The binder covers a patch of an N-acetylmuramoyl-L-alanine amidase from Lysinibacillus where a helix lies beside a glycine-rich turn and an exposed strand edge, with another helix at the rim. The patch mixes nonpolar side chains, accessible backbone and several charged residues. The binder is a 71-residue minibinder that meets it mainly with its second helix and third strand.

Target sequence: MRALSAAKYVIAHESGNPKNCGPNALENEIAYMNRNKANAFTSHWVGGGGRIQVAPVNRVQYGCGHIGNPLSYAQVEWARTNDKEQFKKDYAAYIWLLRKLAKVAGIPISLDGSGNGIRSHRWITNNLSGTTHLDPYAYLQSMGITEAQFKQDIKNGLNEKGLNNGSI

Starting binder sequence: MLDALIARFPNYELFIDDDGREAIQFDGDLMRAVARFLLDLTADPDGPDYELVAVKMPDGTERVRVYELDN

A model of the two together, with the target as the first chain:
Amino acid sequence: MRALSAAKYVIAHESGNPKNCGPNALENEIAYMNRNKANAFTSHWVGGGGRIQVAPVNRVQYGCGHIGNPLSYAQVEWARTNDKEQFKKDYAAYIWLLRKLAKVAGIPISLDGSGNGIRSHRWITNNLSGTTHLDPYAYLQSMGITEAQFKQDIKNGLNEKGLNNGSI
Amino acid sequence: MLDALIARFPNYELFIDDDGREAIQFDGDLMRAVARFLLDLTADPDGPDYELVAVKMPDGTERVRVYELDN
Repeated sequence: MRALSAAKYVIAHESGNPKNCGPNALENEIAYMNRNKANAFTSHWVGGGGRIQVAPVNRVQYGCGHIGNPLSYAQVEWARTNDKEQFKKDYAAYIWLLRKLAKVAGIPISLDGSGNGIRSHRWITNNLSGTTHLDPYAYLQSMGITEAQFKQDIKNGLNEKGLNNGSI
Repeated sequence: MLDALIARFPNYELFIDDDGREAIQFDGDLMRAVARFLLDLTADPDGPDYELVAVKMPDGTERVRVYELDN
């Protein structure tokens, strides 16, 4: 695995795969990523109510293009669900994991701002180029999470239903 | 704790990588079932994390290695 140029970012992804959203979605995504590692891979997956690491952190991954990849400590993918109750669990895991990875790496826990931080794939597309994906925002919106809410949840953590209850 | 993992999937091998890290290794056909089991374990945010690594062997077969990570 190649060394990073710098550990500036934790990247927030989702799979972009609306056809893979059933009860086995995460296993399916991991199996596909394993068959396709030469082209695309990330360090972490969220889905099915849990989380799993599938490649080393603090090494170059293939998730957000040739400019963002060597600047990214970790990249977190999300296997979609269309079930609203499963979404609540998976969103909580997603927020928790993104915030934990940033904290461990000494990266500011803030979404899509200046300097170092947690960055959506869309932010990398728009600010660094080298990639064209716009995740995770359209999926989040389709499940009732606005961009403003996602930014707030990254900053504050999920204490209760996107409100402050201290759980993460 | 990898004890639960080997109890559920008893056809395993102990593996030590080049860095001296201990892993439980399975046949590649078990990757989906092992991943599902690890996801169930990590539904509790207070438990350990896991790394699941797929490895292609020189003969073209696949193996899956599971490491328990420090919290």

All structures here are computed, and each gain or loss of binding is a prediction that no experiment has checked. Every variant is compared with the parent sequence, the best design up to that point.

## Variant 1: position 32

With Arg32Pro, predicted affinity falls. In the binder's second helix, Arg32 lies against target Glu27 and Asn28 and hydrogen bonds to Asn28. Proline keeps only the Glu27 contact. Elsewhere, binder Met31 loses touch with target Ala31, and the backbone of binder Pro45 loses its hydrogen bond to target Arg51. Removing a positive charge from near target Arg35 apparently does not make up for these losses.

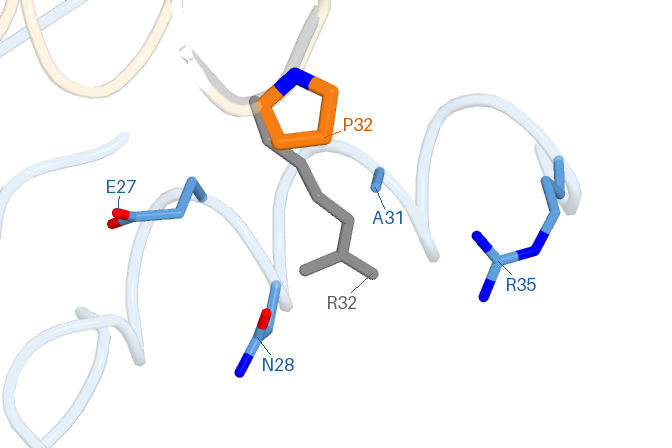
Arg32Pro beside target Glu27, Asn28, Ala31 and Arg35, with the old side chain in gray, the new one in orange and target residues in blue. These views use one predicted model apiece and draw its polar contacts as dashes; the description keeps to bonds found in a majority of the models.

## Variant 2: positions 39, 44 and 52

Leu39Tyr, Asp44Asn and Leu52Val together are predicted to be very damaging. In the parent, helix residue Leu39 nestles against target Leu26, Gly50, Arg51 and Ile52, while loop residue Asp44 only grazes Arg51. On the binder's third strand, Leu52 touches target Ile52 and pairs its backbone with Gln53. The variant cannot be placed reliably on the target. Crowding by tyrosine is plausible, but the three effects cannot be separated.

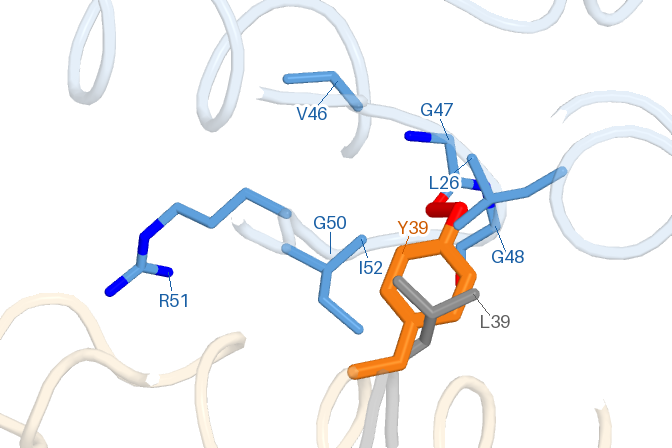
Leu39Tyr among target Leu26, Gly47, Gly48, Gly50, Arg51 and Ile52.

## Variant 3: position 52

Leu52Gly lowers predicted affinity sharply, and no dependable complex emerges. Glycine could still make the backbone hydrogen bond to target Gln53, but it has no side chain to lay against target Ile52. Its flexibility may also loosen the strand that holds the backbone in position.

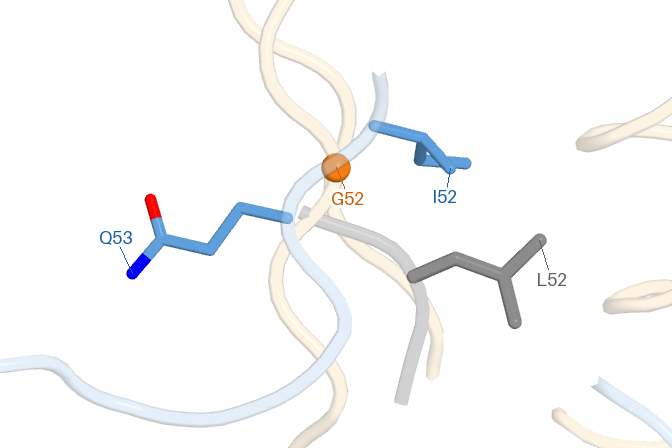
Leu52Gly opposite target Ile52 and Gln53.

## Variant 4: position 51

Glu51Trp is predicted to be harmless, with no clear gain. Binder Glu51, on the third strand, rests on target Gln53. Tryptophan keeps that contact and extends over target Val54, Ala55 and Pro56. There is evidently room for a large ring, although the contacts do not explain why the wider coverage earns nothing.

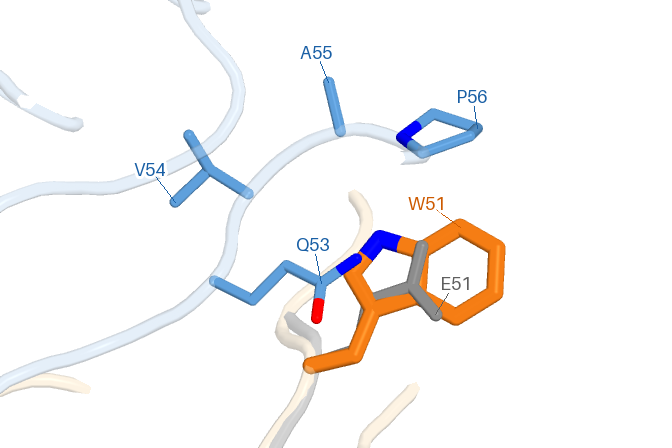
Glu51Trp alongside target Gln53, Val54, Ala55 and Pro56.

## Variant 5: positions 32, 39 and 43

Combining Arg32His, Leu39Asp and Ala43Thr brings a steep fall in predicted affinity. All three lie in the second helix, and the variant's position on the target is uncertain. Histidine may be too short to reach target Asn28 as arginine does, aspartate puts a charge beside target Leu26 and Ile52, and threonine adds bulk where alanine skims target Gly49 and Gly50. Any of these could contribute.

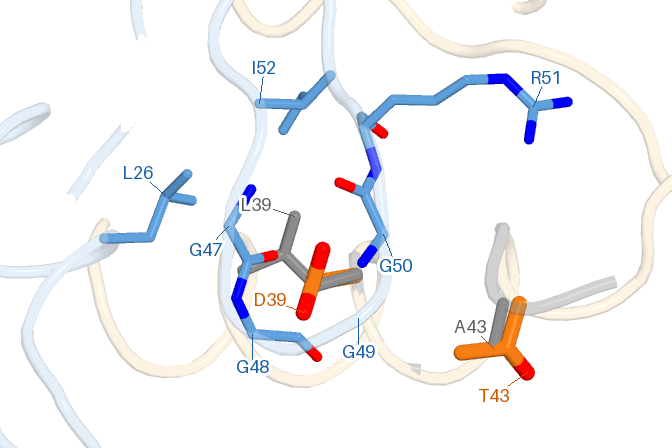
Leu39Asp and Ala43Thr near target Leu26, Gly49, Gly50 and Ile52, with the variant overlaid on the parent's pose.

## Variant 6: positions 31, 50 and 52

Met31Arg, Tyr50Lys and Leu52Gln are predicted to be highly harmful as a set. In the parent, binder Met31 leans on Ala31 and Asn34 of the target helix. Binder Tyr50 and Leu52 both make backbone hydrogen bonds with target Gln53, and Leu52 also meets Ile52. The model finds no convincing arrangement for the variant. Replacing three largely nonpolar side chains with polar or charged ones may disturb the interface or the binder's own fold.

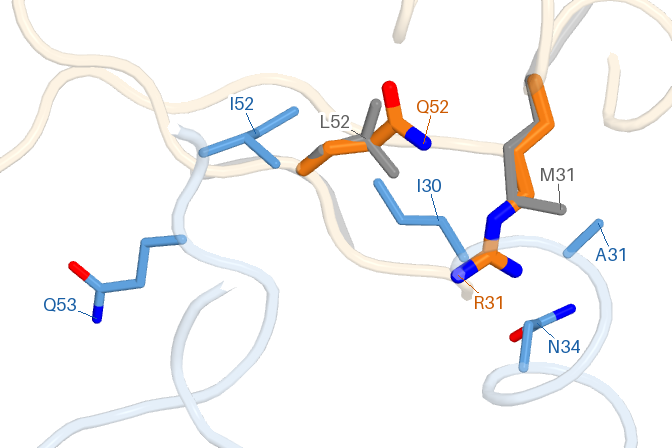
Met31Arg and Leu52Gln near target Ala31, Asn34, Ile52 and Gln53, shown by superimposing the variant on the parent's pose.

## Variant 7: position 36

Predicted affinity decreases greatly with Arg36Tyr. From the second helix, Arg36 runs along target Glu27 and hydrogen bonds to the backbone of target Gly48. A flexible, positive side chain suits a spot lined by an acid and backbone oxygens. Tyrosine is rigid and uncharged, which may be why the variant has no well-defined binding mode.

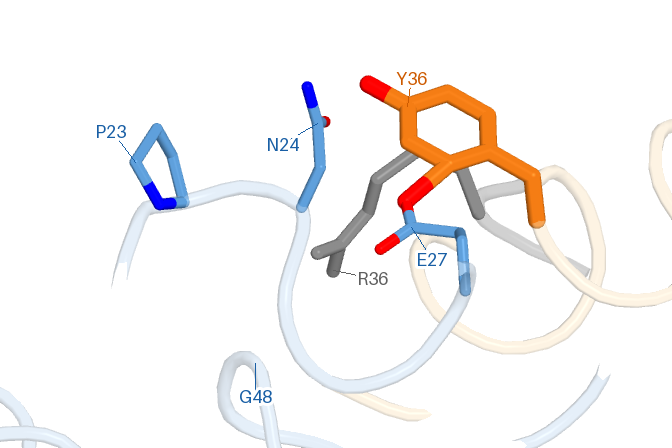
Arg36Tyr next to target Pro23, Asn24, Glu27 and Gly48.

## Variant 8: position 35

The change Ala35Gly is predicted to be severely damaging. Binder Ala35 only brushes target Glu27, Ile30 and Ile52, yet without its methyl group the complex is no longer modelled with confidence. Such light contacts hardly explain so large an effect. Glycine may destabilize the second helix, and it may also leave a gap over the target's nonpolar residues.

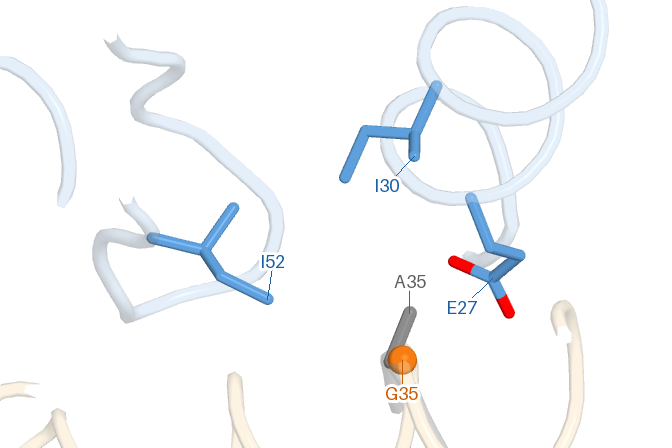
Ala35Gly facing target Glu27, Ile30 and Ile52.

## Variant 9: position 42

Thr42Tyr causes a large drop in predicted affinity. Late in the second helix, Thr42 sits against target Arg51, accepting a hydrogen bond through its backbone and making another to the arginine's backbone. A short hydroxyl side chain suits such a close approach. Tyrosine carries its hydroxyl much farther out on a bulky ring, a likely reason that no trustworthy placement is found.

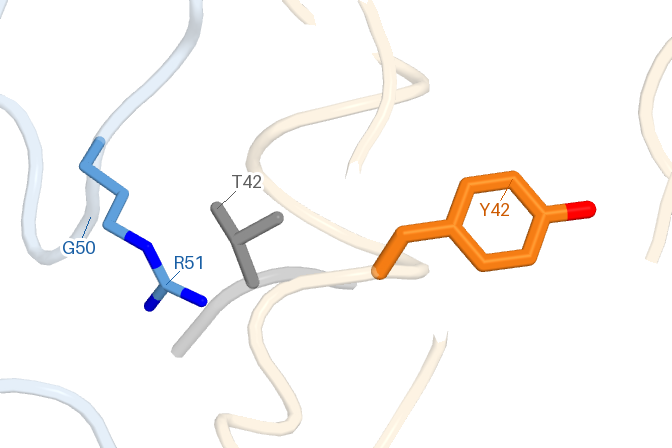
Thr42Tyr by target Gly50 and Arg51.

## Variant 10: position 38

For Leu38Asn, predicted affinity falls a long way, and the docking becomes uncertain. Binder Leu38 projects from the second helix onto target Ile52, a simple hydrophobic pairing. Asparagine is roughly similar in size, but isoleucine offers its amide no hydrogen bonding partner. This position probably needs to stay nonpolar.

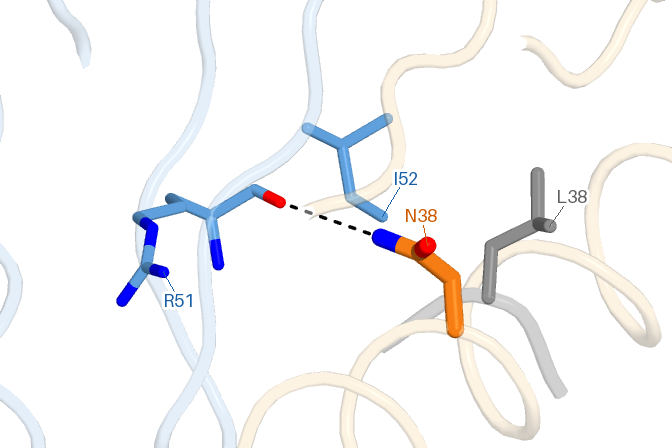
Leu38Asn close to target Arg51 and Ile52.

## Variant 11: position 39

Leu39Asp on its own is predicted to be very harmful, again leaving no reliable complex. A carboxylate in place of leucine would be partly buried against target Leu26, Ile52 and the glycine-rich turn, where shedding its water is likely to be costly. This change alone could account for the outcome of variant 5, though that does not clear the other two changes made there.

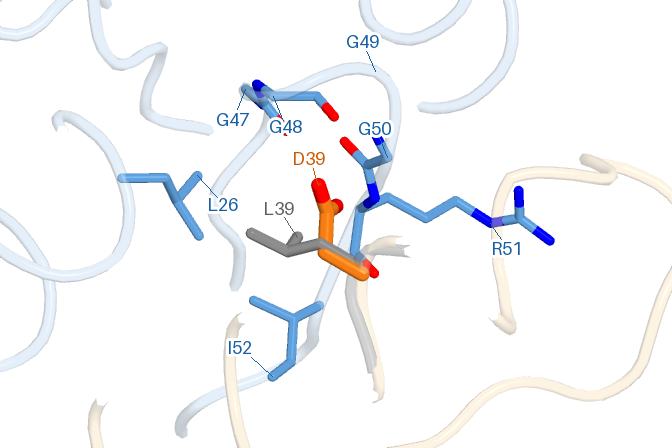
Leu39Asp amid target Leu26, Gly50, Arg51 and Ile52, with the variant set onto the parent's pose.

## Variant 12: position 39

With Leu39Ala, predicted affinity rises substantially. Leucine presses on target Leu26, Gly50, Arg51 and Ile52, whereas alanine only lightly touches Leu26, Ile52 and the run from Gly47 to Gly50. Nearby, binder Arg32 gains contact with target Ala31 and binder Ala35 settles onto target Glu27, although the Pro45 backbone bond to target Arg51 is lost.

Leucine seems to have been slightly too large, with alanine letting the helix seat better. A preference for a small, uncharged residue also fits the results with aspartate and with the tyrosine-containing set. This variant becomes the parent sequence.

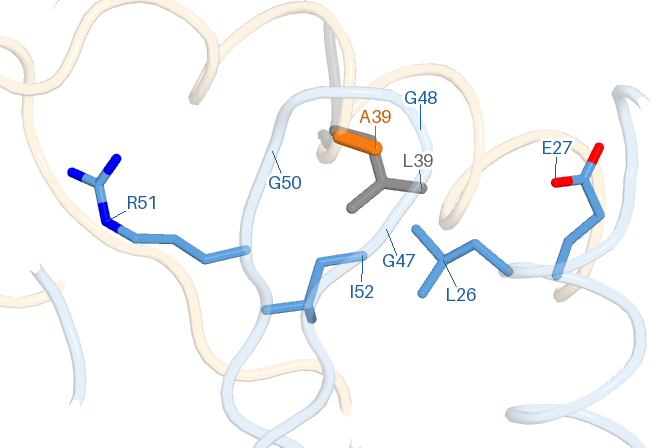
Leu39Ala against target Leu26, Gly47, Gly48, Gly50 and Ile52.

## Variant 13: position 51

Glu51Trp, now alongside Ala39, leaves predicted affinity essentially level. Glutamate touches target Gln53, and the indole ring additionally reaches target Val54 and Pro56. In both backgrounds, covering more of this loop brings no evident benefit, and the change is not kept.

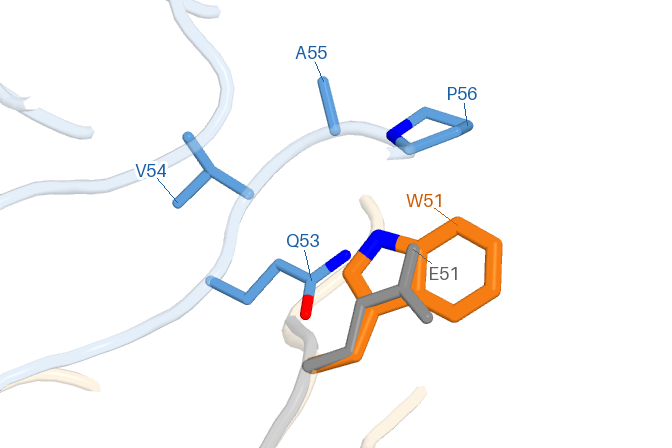
Glu51Trp in the Ala39 background, near target Gln53, Val54, Ala55 and Pro56.

## Variant 14: positions 7, 35 and 51

Ala7Arg, Ala35Val and Glu51Met are jointly predicted to be advantageous. Position 7, in the binder's first helix, has no lasting target contact before or after. At position 35, alanine rests on target Glu27, while valine also reaches Leu26, Ile30 and Ile52. Met51 retains the contact with target Gln53 and adds Ala55. In exchange, binder Met31 loses target Asn34, Arg32 loses target Ala31, and the backbone of Ala54 loses a hydrogen bond to target Lys37.

Valine filling a nonpolar hollow is an appealing explanation, consistent with the loss predicted for glycine there, but no variant tests it alone. All three changes pass into the parent sequence.

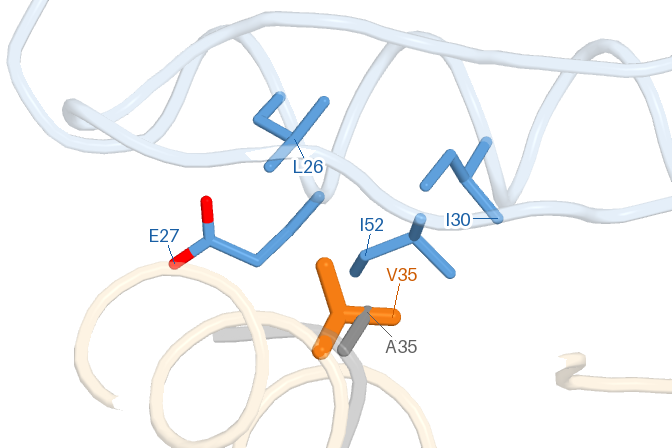
Ala35Val with target Leu26, Glu27, Ile30 and Ile52.

## Variant 15: positions 38, 39 and 44

When Leu38His, Ala39Gly and Asp44Asn are combined, predicted affinity decreases heavily. No credible complex is obtained. Histidine brings polarity to the contact with target Ile52, as asparagine did. Glycine removes the methyl group facing target Leu26 and the turn, and may weaken the helix, while Asn44 takes away a charge at the fringe of target Arg51. The blame cannot be divided, so this does not establish that glycine is too small at position 39.

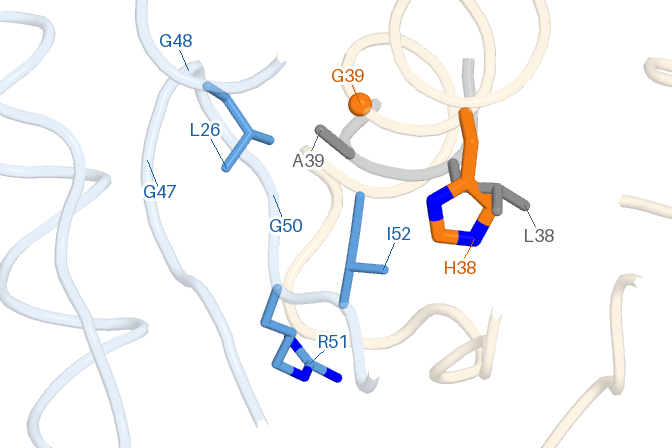
Leu38His and Ala39Gly near target Leu26, Gly48, Gly50, Arg51 and Ile52.

## Variant 16: positions 31, 32 and 54

Met31Leu, Arg32Pro and Ala54Pro are predicted to be tolerated together, with no real improvement. Binder Leu31 touches target Ala31 as methionine does, and Pro54, on the third strand, keeps alanine's contact with target Asn34. Pro32 stays on target Glu27 but gives up Asn28 and its hydrogen bond. Arg32Pro lowered predicted affinity in the starting design, so the accompanying changes or the altered parent may offset it here. The contacts do not show which, and the parent sequence stays.

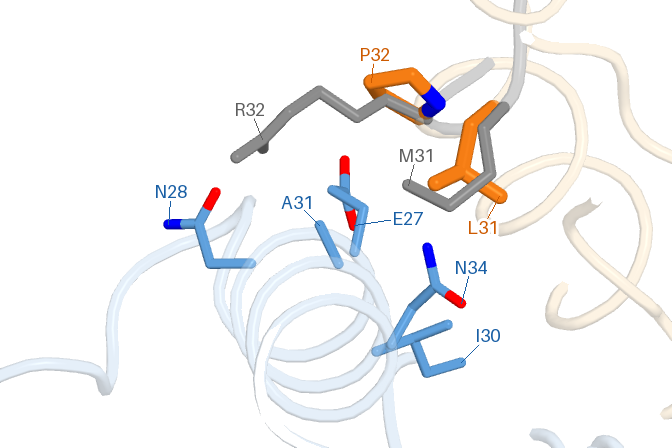
Arg32Pro and Met31Leu along target Glu27, Asn28, Ile30, Ala31 and Asn34.

## The resulting design and the target's preferences

The best design overall is variant 14, carrying Ala7Arg, Ala35Val, Leu39Ala and Glu51Met. Its interface is modelled with confidence, and its predicted affinity is far above that of the starting design.

Final binder sequence: MLDALIRRFPNYELFIDDDGREAIQFDGDLMRAVVRFLADLTADPDGPDYMLVAVKMPDGTERVRVYELDN

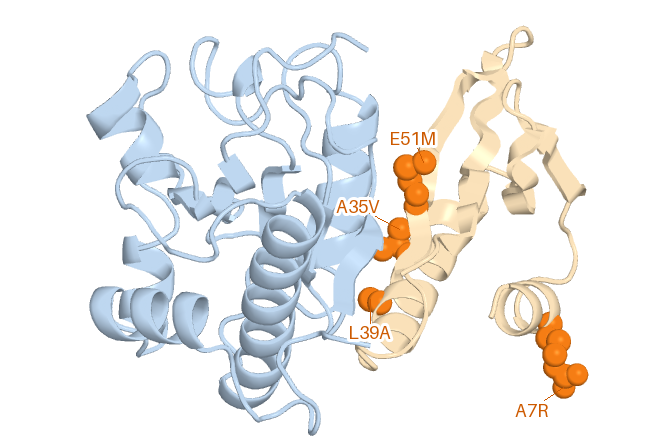
The whole final complex, with the target in pale blue, the binder in pale orange and side chains that differ from the start as orange spheres.

The predictions favor a helix fitted closely over target Leu26, Ile30, Ile52 and the glycine-rich turn. That means a small nonpolar residue at binder position 39, where alanine gives the largest predicted gain, leucine at 38, and a compact hydrophobic residue such as valine at 35.

Around this center, they favor binder Arg36, which ends in a salt bridge with target Glu27, and Thr42, which hydrogen bonds with target Arg51. On the third strand, binder Tyr50 and Leu52 pair through their backbones with target Gln53, and Asp49 forms salt bridges with target Arg51 and Lys100, though Asp49 is never varied. Binder Arg32 supplies a hydrogen bond to target Asn28 that may be dispensable in some backgrounds, and position 51 accepts quite different side chains.

The predictions argue against glycine at binder positions 35 and 52, a polar residue at 38, a negative charge or excess bulk at 39, and tyrosine at 36 or 42. On this surface, they favor a side chain that fits its space over one that simply touches more of the target.